Target, a diguanylate cyclase from Burkholderiales (possibly just one domain): MRISLSRGLDSGPGELDVELFEYSLDWLLEAHRRYGEPVFSLICLRLSNMPQVAAALGEAQGQALVDSLLVRFVDSVRAADRCTQTGDDTLWLLLPYTDGEARMKVEQRLRRLSDLFEDQSPAIGLQVGGVTAPMDLRMHEDAGILMERVASRLS

Starting design, a 64-residue minibinder: DTDGLRRIFRRVFRENPGASGRELFSRIFDAIERDAEAQAARLRLSPPELWRELWELLARARRR

Here is the predicted structure of the unmutated complex.
């Protein structure tokens, strides 16, 4: 399938392979374990209906739509934030110094990305979820385990 | 001056190929805590500066 989030993220300075993103997350997890700071948030966004979009629009127009979403997503990333992609349909955002209230505002903004394409048929399906340290952390979770838990709880 | 931090990151990444991120950073923080210059450097950096240093070191380690 030609439609993919990975094409858009490969071209930006915020592009990370997953290993470097997980290392950054593991740094924050260990710093919290030792020192109780800083607060941070981890957000996951998934395009839940990419096959339906590709089927309805064709690969070229479907990819252009996804590319437009990626531009908006990248525009929301600050210099200190980190982002990455897992699979063809899932984006991650790591937000240092972001408490739960601020995280919820970012999640709301991300959910509204589909509003930019409200005339699309089919409508773009976005699922978003996240956690905030320390309140949402569990003991003994490394970056991979935490990411898996967040991805399993998207809405 | 972050030379102490940079030396610790490079050494631990080089000496522990294949280790998980959690194990790597546990060893990095252990080493920082044993090195007064490195700990002082970590405490002087604001968190955004610390992120920038970490990112630069991780990117360099991956390219080698």
């Amino acid at each position: 399938m030609r439609i993919s989030l990975s094409r858009g993220l490969d071209s930006g300075p915020g592009e990370l392979d997953v290993e470097l993103f997980e290392y950054s997350l593991d740094w924050l997890l260990e710093a919290h374990r030792r020192y109780g700071e800083p607060v941070f948030s981890l957000i996951c966004l998934r395009l839940s209906n990419m096959p339906q979009v590709a089927a309805a629009l064709g690969e070229a127009q479907g990819q252009a739509l996804v590319d437009s979403l990626l531009v908006r997503f990248v525009d929301s990333v600050r210099a200190a934030d980190r982002c990455t992609q897992t699979g063809d349909d899932t984006l991650w955002l790591l937000l240092p110094y972001t408490d739960g209230e601020a995280r919820m505002k970012v999640e709301q903004r991300l959910r509204r990305l589909s509003d930019l394409f409200e005339d699309q048929s089919p409508a773009i399906g976005l699922q978003v979820g996240g956690v905030t340290a320390p309140m949402d952390l569990r003991m003994h979770e490394d970056a991979g385990i935490l990411m898996e838990r967040v991805a399993s709880r998207l809405s | 001056d972050t030379d102490g931090l940079r030396r610790i990151f490079r050494r631990v990444f080089r000496e522990n190929p294949g280790a998980s991120g959690r194990e790597l950073f546990s060893r990095i923080f252990d080493a920082i805590e044993r090195d007064a210059e490195a700990q002082a450097a970590r405490l002087r950096l604001s968190p955004p500066e610390l992120w920038r240093e970490l990112w630069e070191l991780l990117a360099r380690a991956r390219r080698r």

The site is mostly a helical stretch of the target, with L20, Y23, W27 and L28 providing nonpolar surface, acidic E19 toward one end and R34 and Y35 at the other. Beside it lie strand residues R82, L94 and P96 and loop residues such as Y97 and H140. The binder meets it mainly with helices 2 and 4. Every structure and binding effect here is a computational prediction, not a measurement. Each mutant is built on, and compared with, the best design so far, which I'll call the incumbent.

What D30S/I32D/E33Q/P48L does, basically, is cut predicted binding sharply. In the starting binder, D30 and E33 both form salt bridges with target R34, while I32 and P48 only graze target W27 and Y97. The mutant has no reliable pose. Neutralizing both acids is a plausible cause, but four simultaneous mutations can't be separated.

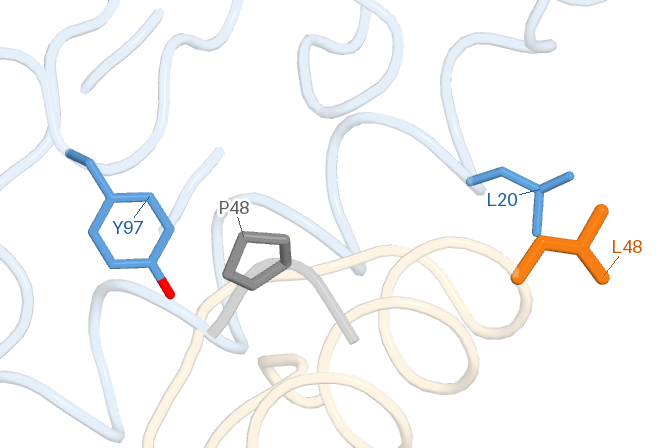
P48L laid onto the earlier pose near target L20 and Y97, with the old side chain gray, the new one orange and target residues blue. Here and below, any dashes link polar atoms that lie close in one sampled model; the text follows the consensus of the predictions, so the two can differ.

The thing to know about F13V is that it weakens the predicted interaction. Binder F13, in helix 1, rests against target Y23. Valine is still hydrophobic but may be too short to reach that ring, though the model can't place this mutant with any certainty.

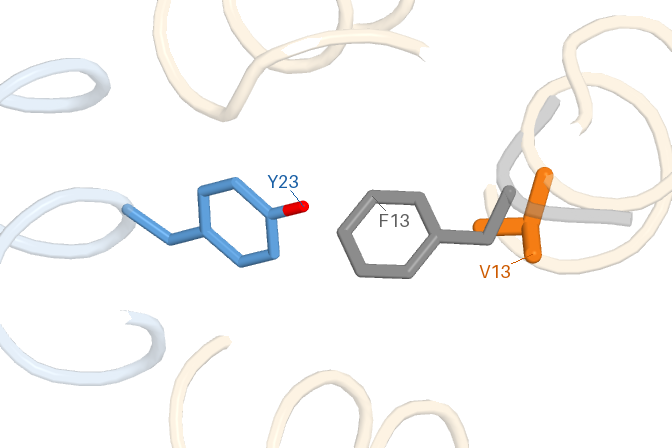
F13V laid onto the earlier pose, with target Y23.

Next is R62N, which is predicted to bind more weakly than the incumbent. Binder R62, at the end of helix 4, pairs with target D17 and E19 and lies against L20. No dependable pose emerges, but a short, neutral asparagine would presumably give up both the reach and the charge pairing.

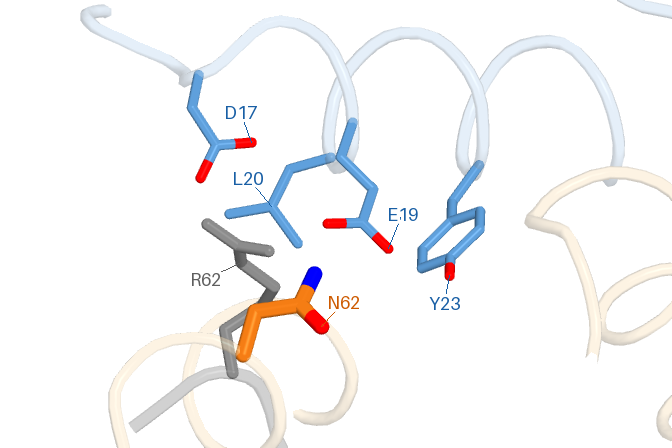
R62N laid onto the earlier pose, with target D17, E19, L20 and Y23.

The E33F mutant, modelled with the target, is seemingly a much weaker binder. Binder E33 makes a salt bridge to target R34 and a hydrogen bond to Y35, and a phenyl ring can make neither. That probably explains the drop, although the new pose is too uncertain to read.

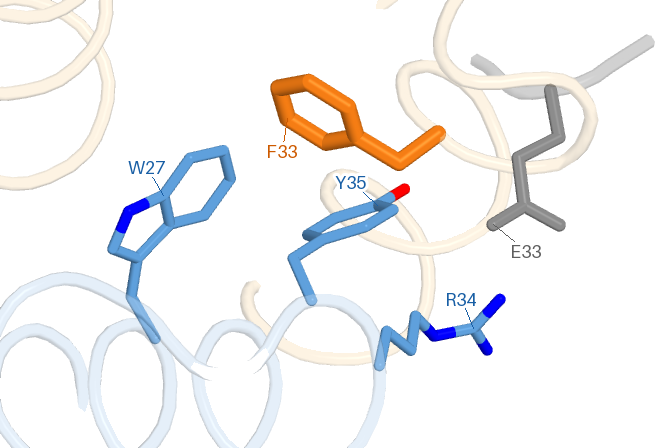
E33F laid onto the earlier pose, with target W27, R34 and Y35.

If the binder takes R22Y, the complex is expected to form far less readily. Binder R22, in helix 2, touches target H140 and D142 but also sits near the like charge of target R33. Tyrosine would remove that repulsion, so perhaps a flexible cation beside D142 matters more. Without a credible pose, that stays a guess.

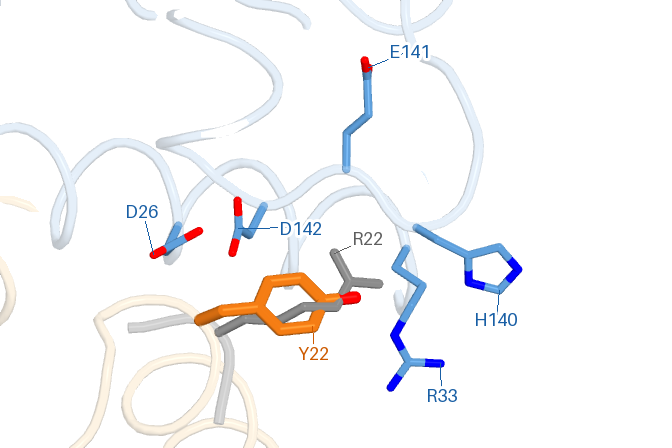
R22Y laid onto the earlier pose, with target D26, R33, H140, E141 and D142.

With S26A, predicted affinity decreases. Binder S26 has a backbone hydrogen bond to target R34, which alanine should in principle be able to keep. The mutant's placement is uncertain, and the contacts don't explain the loss.

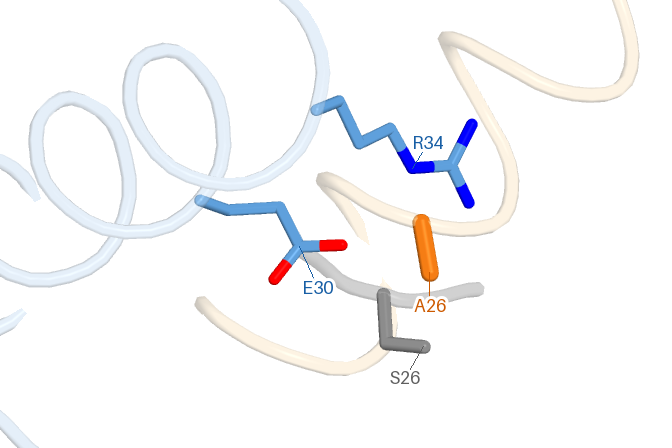
S26A with target E30 and R34.

What D30Y does is reduce predicted binding by a wide margin. No trustworthy pose comes out, but the mutation replaces the helix 2 carboxylate that pairs with target R34 with a bulky neutral ring. Lost charge, crowding or both could be responsible.

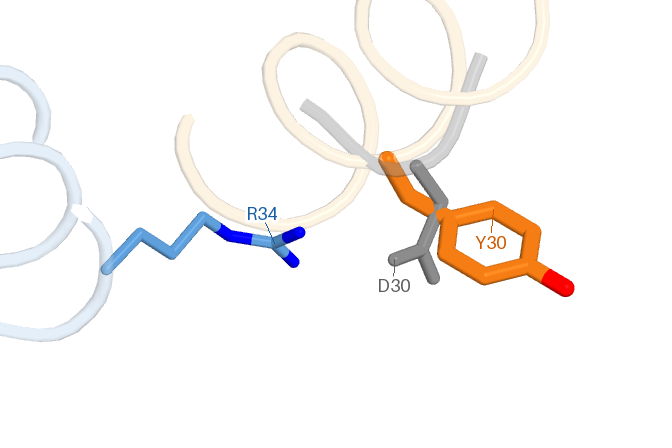
D30Y laid onto the earlier pose, with target R34.

The point about D30E is that it greatly weakens the modelled interaction. Glutamate keeps the charge and adds just one methylene, yet the binder no longer settles into a clear pose. Taken with D30Y, this suggests that the salt bridge to target R34 depends on aspartate's particular length as well as its charge.

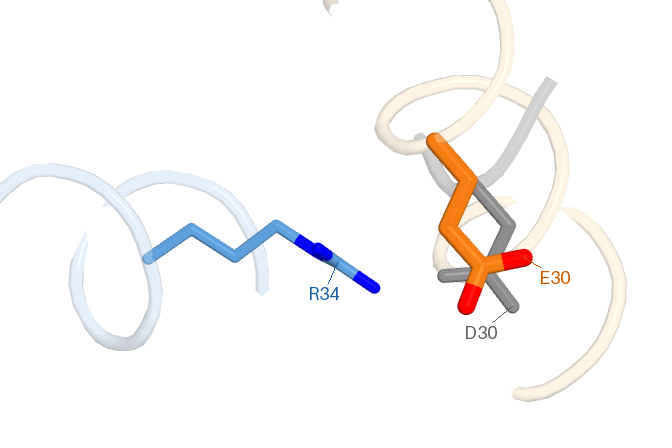
D30E with target R34.

Now G21K/P47I/R52E/L54F, which is predicted to bind more strongly than the incumbent. Binder G21 only brushed target Y23 and D26, whereas K21 lies against both and forms a salt bridge with D26. In helix 4, F54 keeps leucine's contact with target W27, and E52 meets target A79 where arginine had no stable partner. Against that, I47 loses proline's contact and backbone hydrogen bond with target Y97, and binder R22 leaves target H140. No single mutation can take the credit, and all four go into the new incumbent.

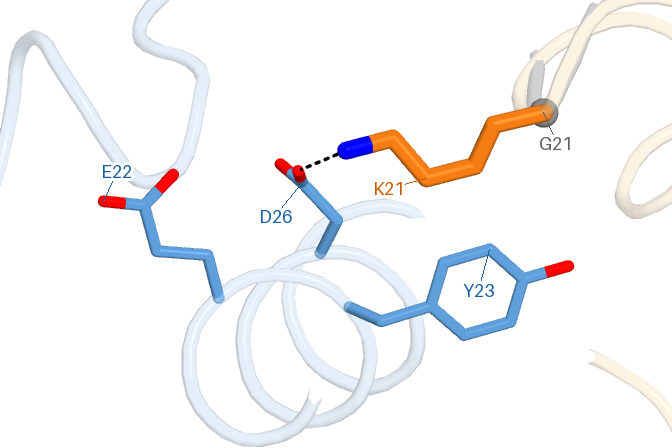
G21K, with the old binder laid onto the new pose, beside target E22, Y23 and D26.

The R42Y mutant looks, in the model, like a much stronger binder. In the incumbent, helix 3's R42 touches target Y35 and forms a salt bridge with E37, while the tyrosine lies against target W27 instead. Binder R22 also regains target H140 and hydrogen-bonds to its backbone, and binder K21 picks up target E22. The salt bridges from binder K21 to target D26 and binder R62 to target E19 drop out. My reading is that an aromatic ring against the tryptophan is worth more here than the arginine's ion pair. Y42 is carried forward.

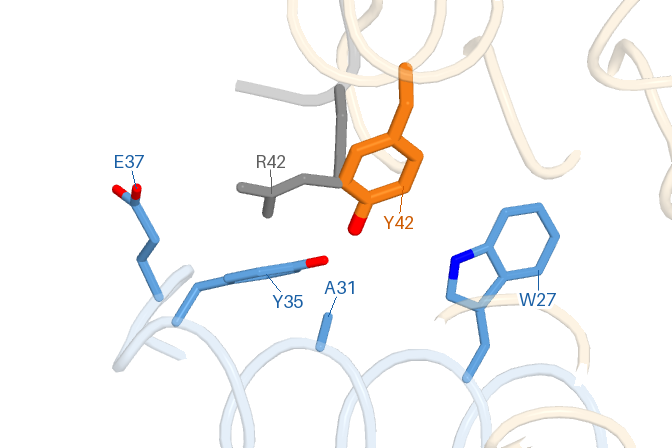
R42Y with target W27, A31, Y35 and E37.

Give the binder W51M and the complex is predicted to form less readily. Binder W51, in helix 4, spans target S24, W27 and L28 on the helix and R82, L94 and P96 on the strands. Methionine keeps only the helical contacts, and binder I47, which had come back to target Y97, trades it for W27. Apparently it takes the broad indole to bridge helix and sheet.

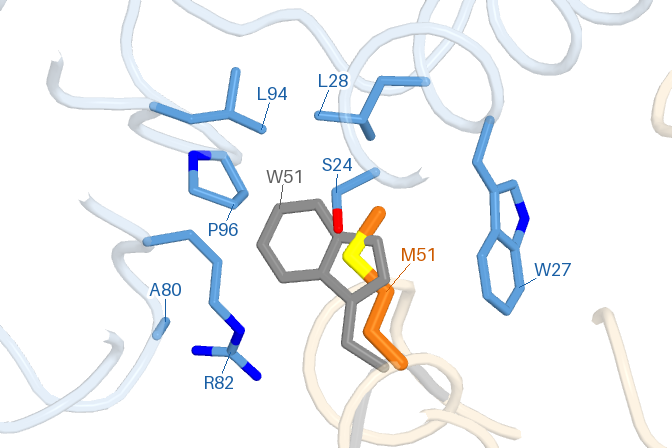
W51M with target S24, W27, L28, A80, R82, L94 and P96.

The F25V mutant's predicted affinity increases. Binder F25 covers target Y23, D26, W27 and E30, and valine keeps only D26 and E30. But binder I28 now reaches target W27, Y42 adds target Y35, and F54 adds target Y23. Binder K21, P48 and R62 lose touch with target D26, P96 and L20, respectively. The smaller side chain may let its neighbors settle more closely onto the target's aromatic rings. This becomes the incumbent.

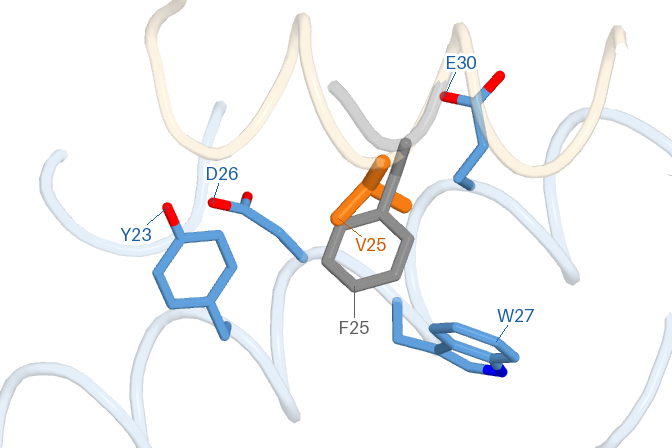
F25V with target Y23, D26, W27 and E30.

K21V, basically, takes away much of the predicted binding. By now binder K21 stretches along target E19, E22 and Y23, with a salt bridge to E22. Valine touches only Y23, and binder L24 loses its own contact with that ring. This acidic edge seems to suit a long, positively charged side chain.

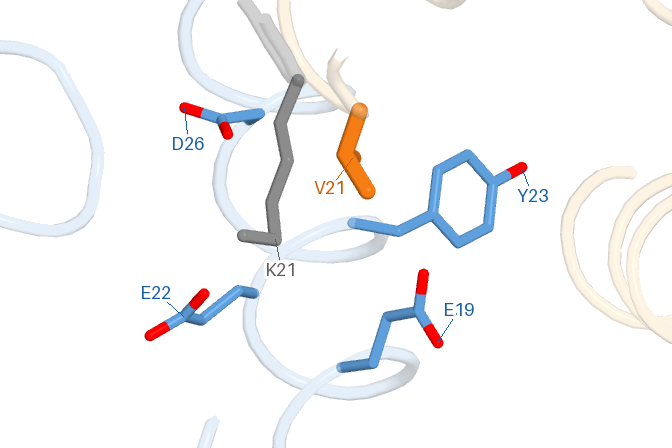
K21V with target E19, E22, Y23 and D26.

What to know about L24I/F29V/I47Y/E52L is that it severely weakens the predicted interaction. Binder I24 still meets target Y23, but V29 keeps only target W27 and R34, giving up phenylalanine's contacts with E30, A31 and Y35. Binder I47 had been against target L28, P38 and Y97, with a backbone hydrogen bond to Y97, and tyrosine merely skims Y97. Binder E52 had developed a salt bridge with target R82, which leucine replaces with simple contact to A79 and R82. Binder E33 and Y42 also stop leaning on target Y35. Despite some new contacts with target Y23 and W27, there are several plausible culprits, none of them isolated.

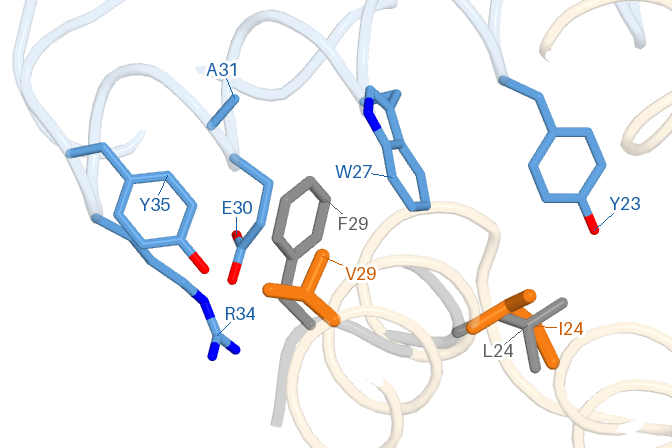
F29V and L24I with target Y23, W27, E30, A31, R34 and Y35.

Then there is Y42R/L50A/W55L/A61E, predicted to bind far more weakly than the incumbent. Binder R42 finds no stable partner where tyrosine met target W27 and Y35. Binder W55 had covered target L16, L20, S24 and R82 and hydrogen-bonded to S24, while leucine only grazes the last three. Binder A50 still touches target W27, and position 61 has no lasting contact either way. The pose shifts, and binder I47 loses target L28 and Y97. Undoing R42Y probably contributes, but the cost of W55L can't be separated from it.

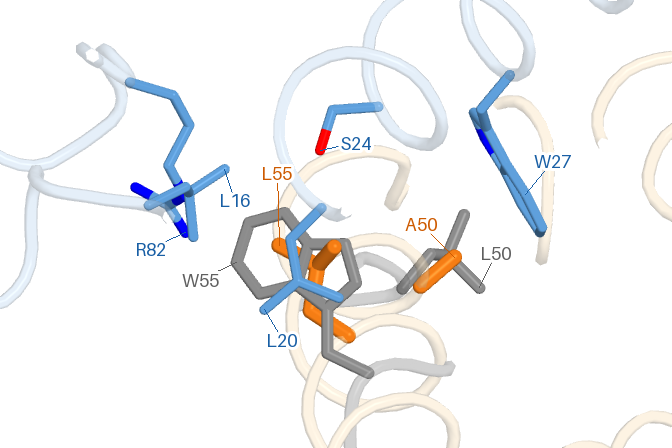
W55L and L50A with target L16, L20, S24, W27 and R82.

Modelled against the target, F54D appears to be a far weaker binder. Binder F54 sits against both target Y23 and W27, and aspartate holds onto neither. Binder V25 picks up target W27, without rescuing the result. A small, charged group is likely a poor match for this nonpolar patch, which both leucine and phenylalanine could contact.

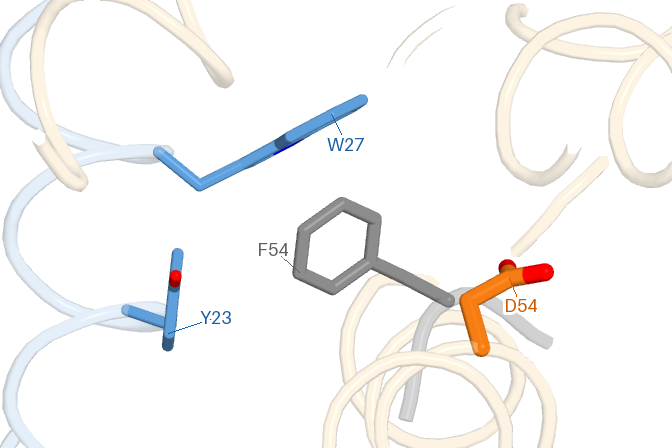
F54D with target Y23 and W27.

If the binder carries R62A, its complex should form less readily, according to the prediction. In the incumbent, binder R62 again has its salt bridge with target E19, whereas alanine just touches target Y23. Binder K21 takes over the pairing with E19, and binder V25 and A59 gain target W27 and L20. However, binder F54 loses target Y23, and W55 loses its hydrogen bond to target S24. Together with R62N, this suggests that the arginine helps seat the end of helix 4.

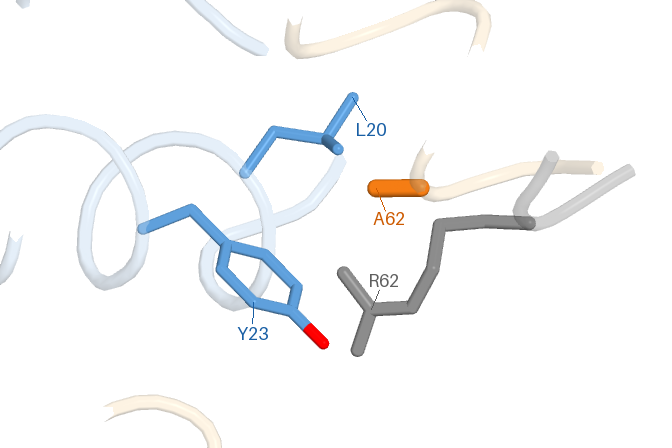
R62A, with the old binder laid onto the new pose, beside target L20 and Y23.

With K21I, computed affinity falls steeply. Like valine, isoleucine keeps target Y23 but loses E19 and E22, salt bridge included. Binder L24 again leaves target Y23, while V25 gains target W27. An extra carbon doesn't rescue the position, so lysine's charge or unbranched reach probably matters more than hydrophobic bulk.

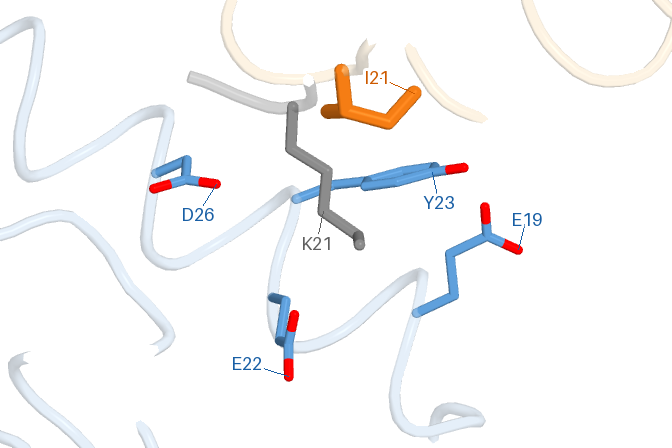
K21I with target E19, E22, Y23 and D26.

The best design overall is the starting binder with G21K/F25V/R42Y/P47I/R52E/L54F, which has a confidently modelled interface and is predicted to bind far better than the start.

Its sequence: DTDGLRRIFRRVFRENPGASKRELVSRIFDAIERDAEAQAAYLRLSIPELWEEFWELLARARRR

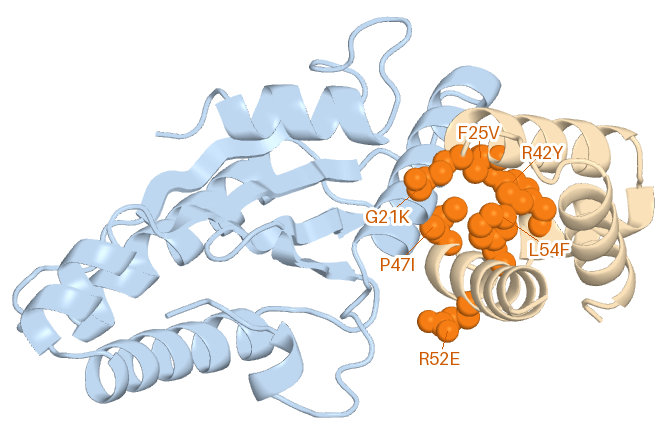
The whole final complex, with the target pale blue, the binder pale orange and side chains that differ from the start as orange spheres.

So what does this target want? The predictions favor a nonpolar, largely aromatic center around target Y23 and W27. On the binder, that means tyrosine at 42, tryptophan at 51 to reach the strands, and a large hydrophobe such as phenylalanine at 54, with valine preferred over phenylalanine at 25. Binder F29, I47 and W55 also make broad contacts, though they were only changed in combination.

Around that center, the predictions favor complementary charges: binder K21 and R62 facing target E22 and E19, R22 beside the target's H140 loop, and D30 and E33 facing target R34. Binder E52 pairs with target R82, but its contribution was never isolated. They also favor keeping binder F13 and S26, although both were tested only in the starting design and the reasons are less clear.

The things to avoid, by these predictions, are branched hydrophobes at binder position 21, aromatics at 22, 30 or 33, aspartate at 54, and shorter side chains at 51 or 62. Even a conservative swap can be costly: at position 30, the models favor aspartate strongly over glutamate.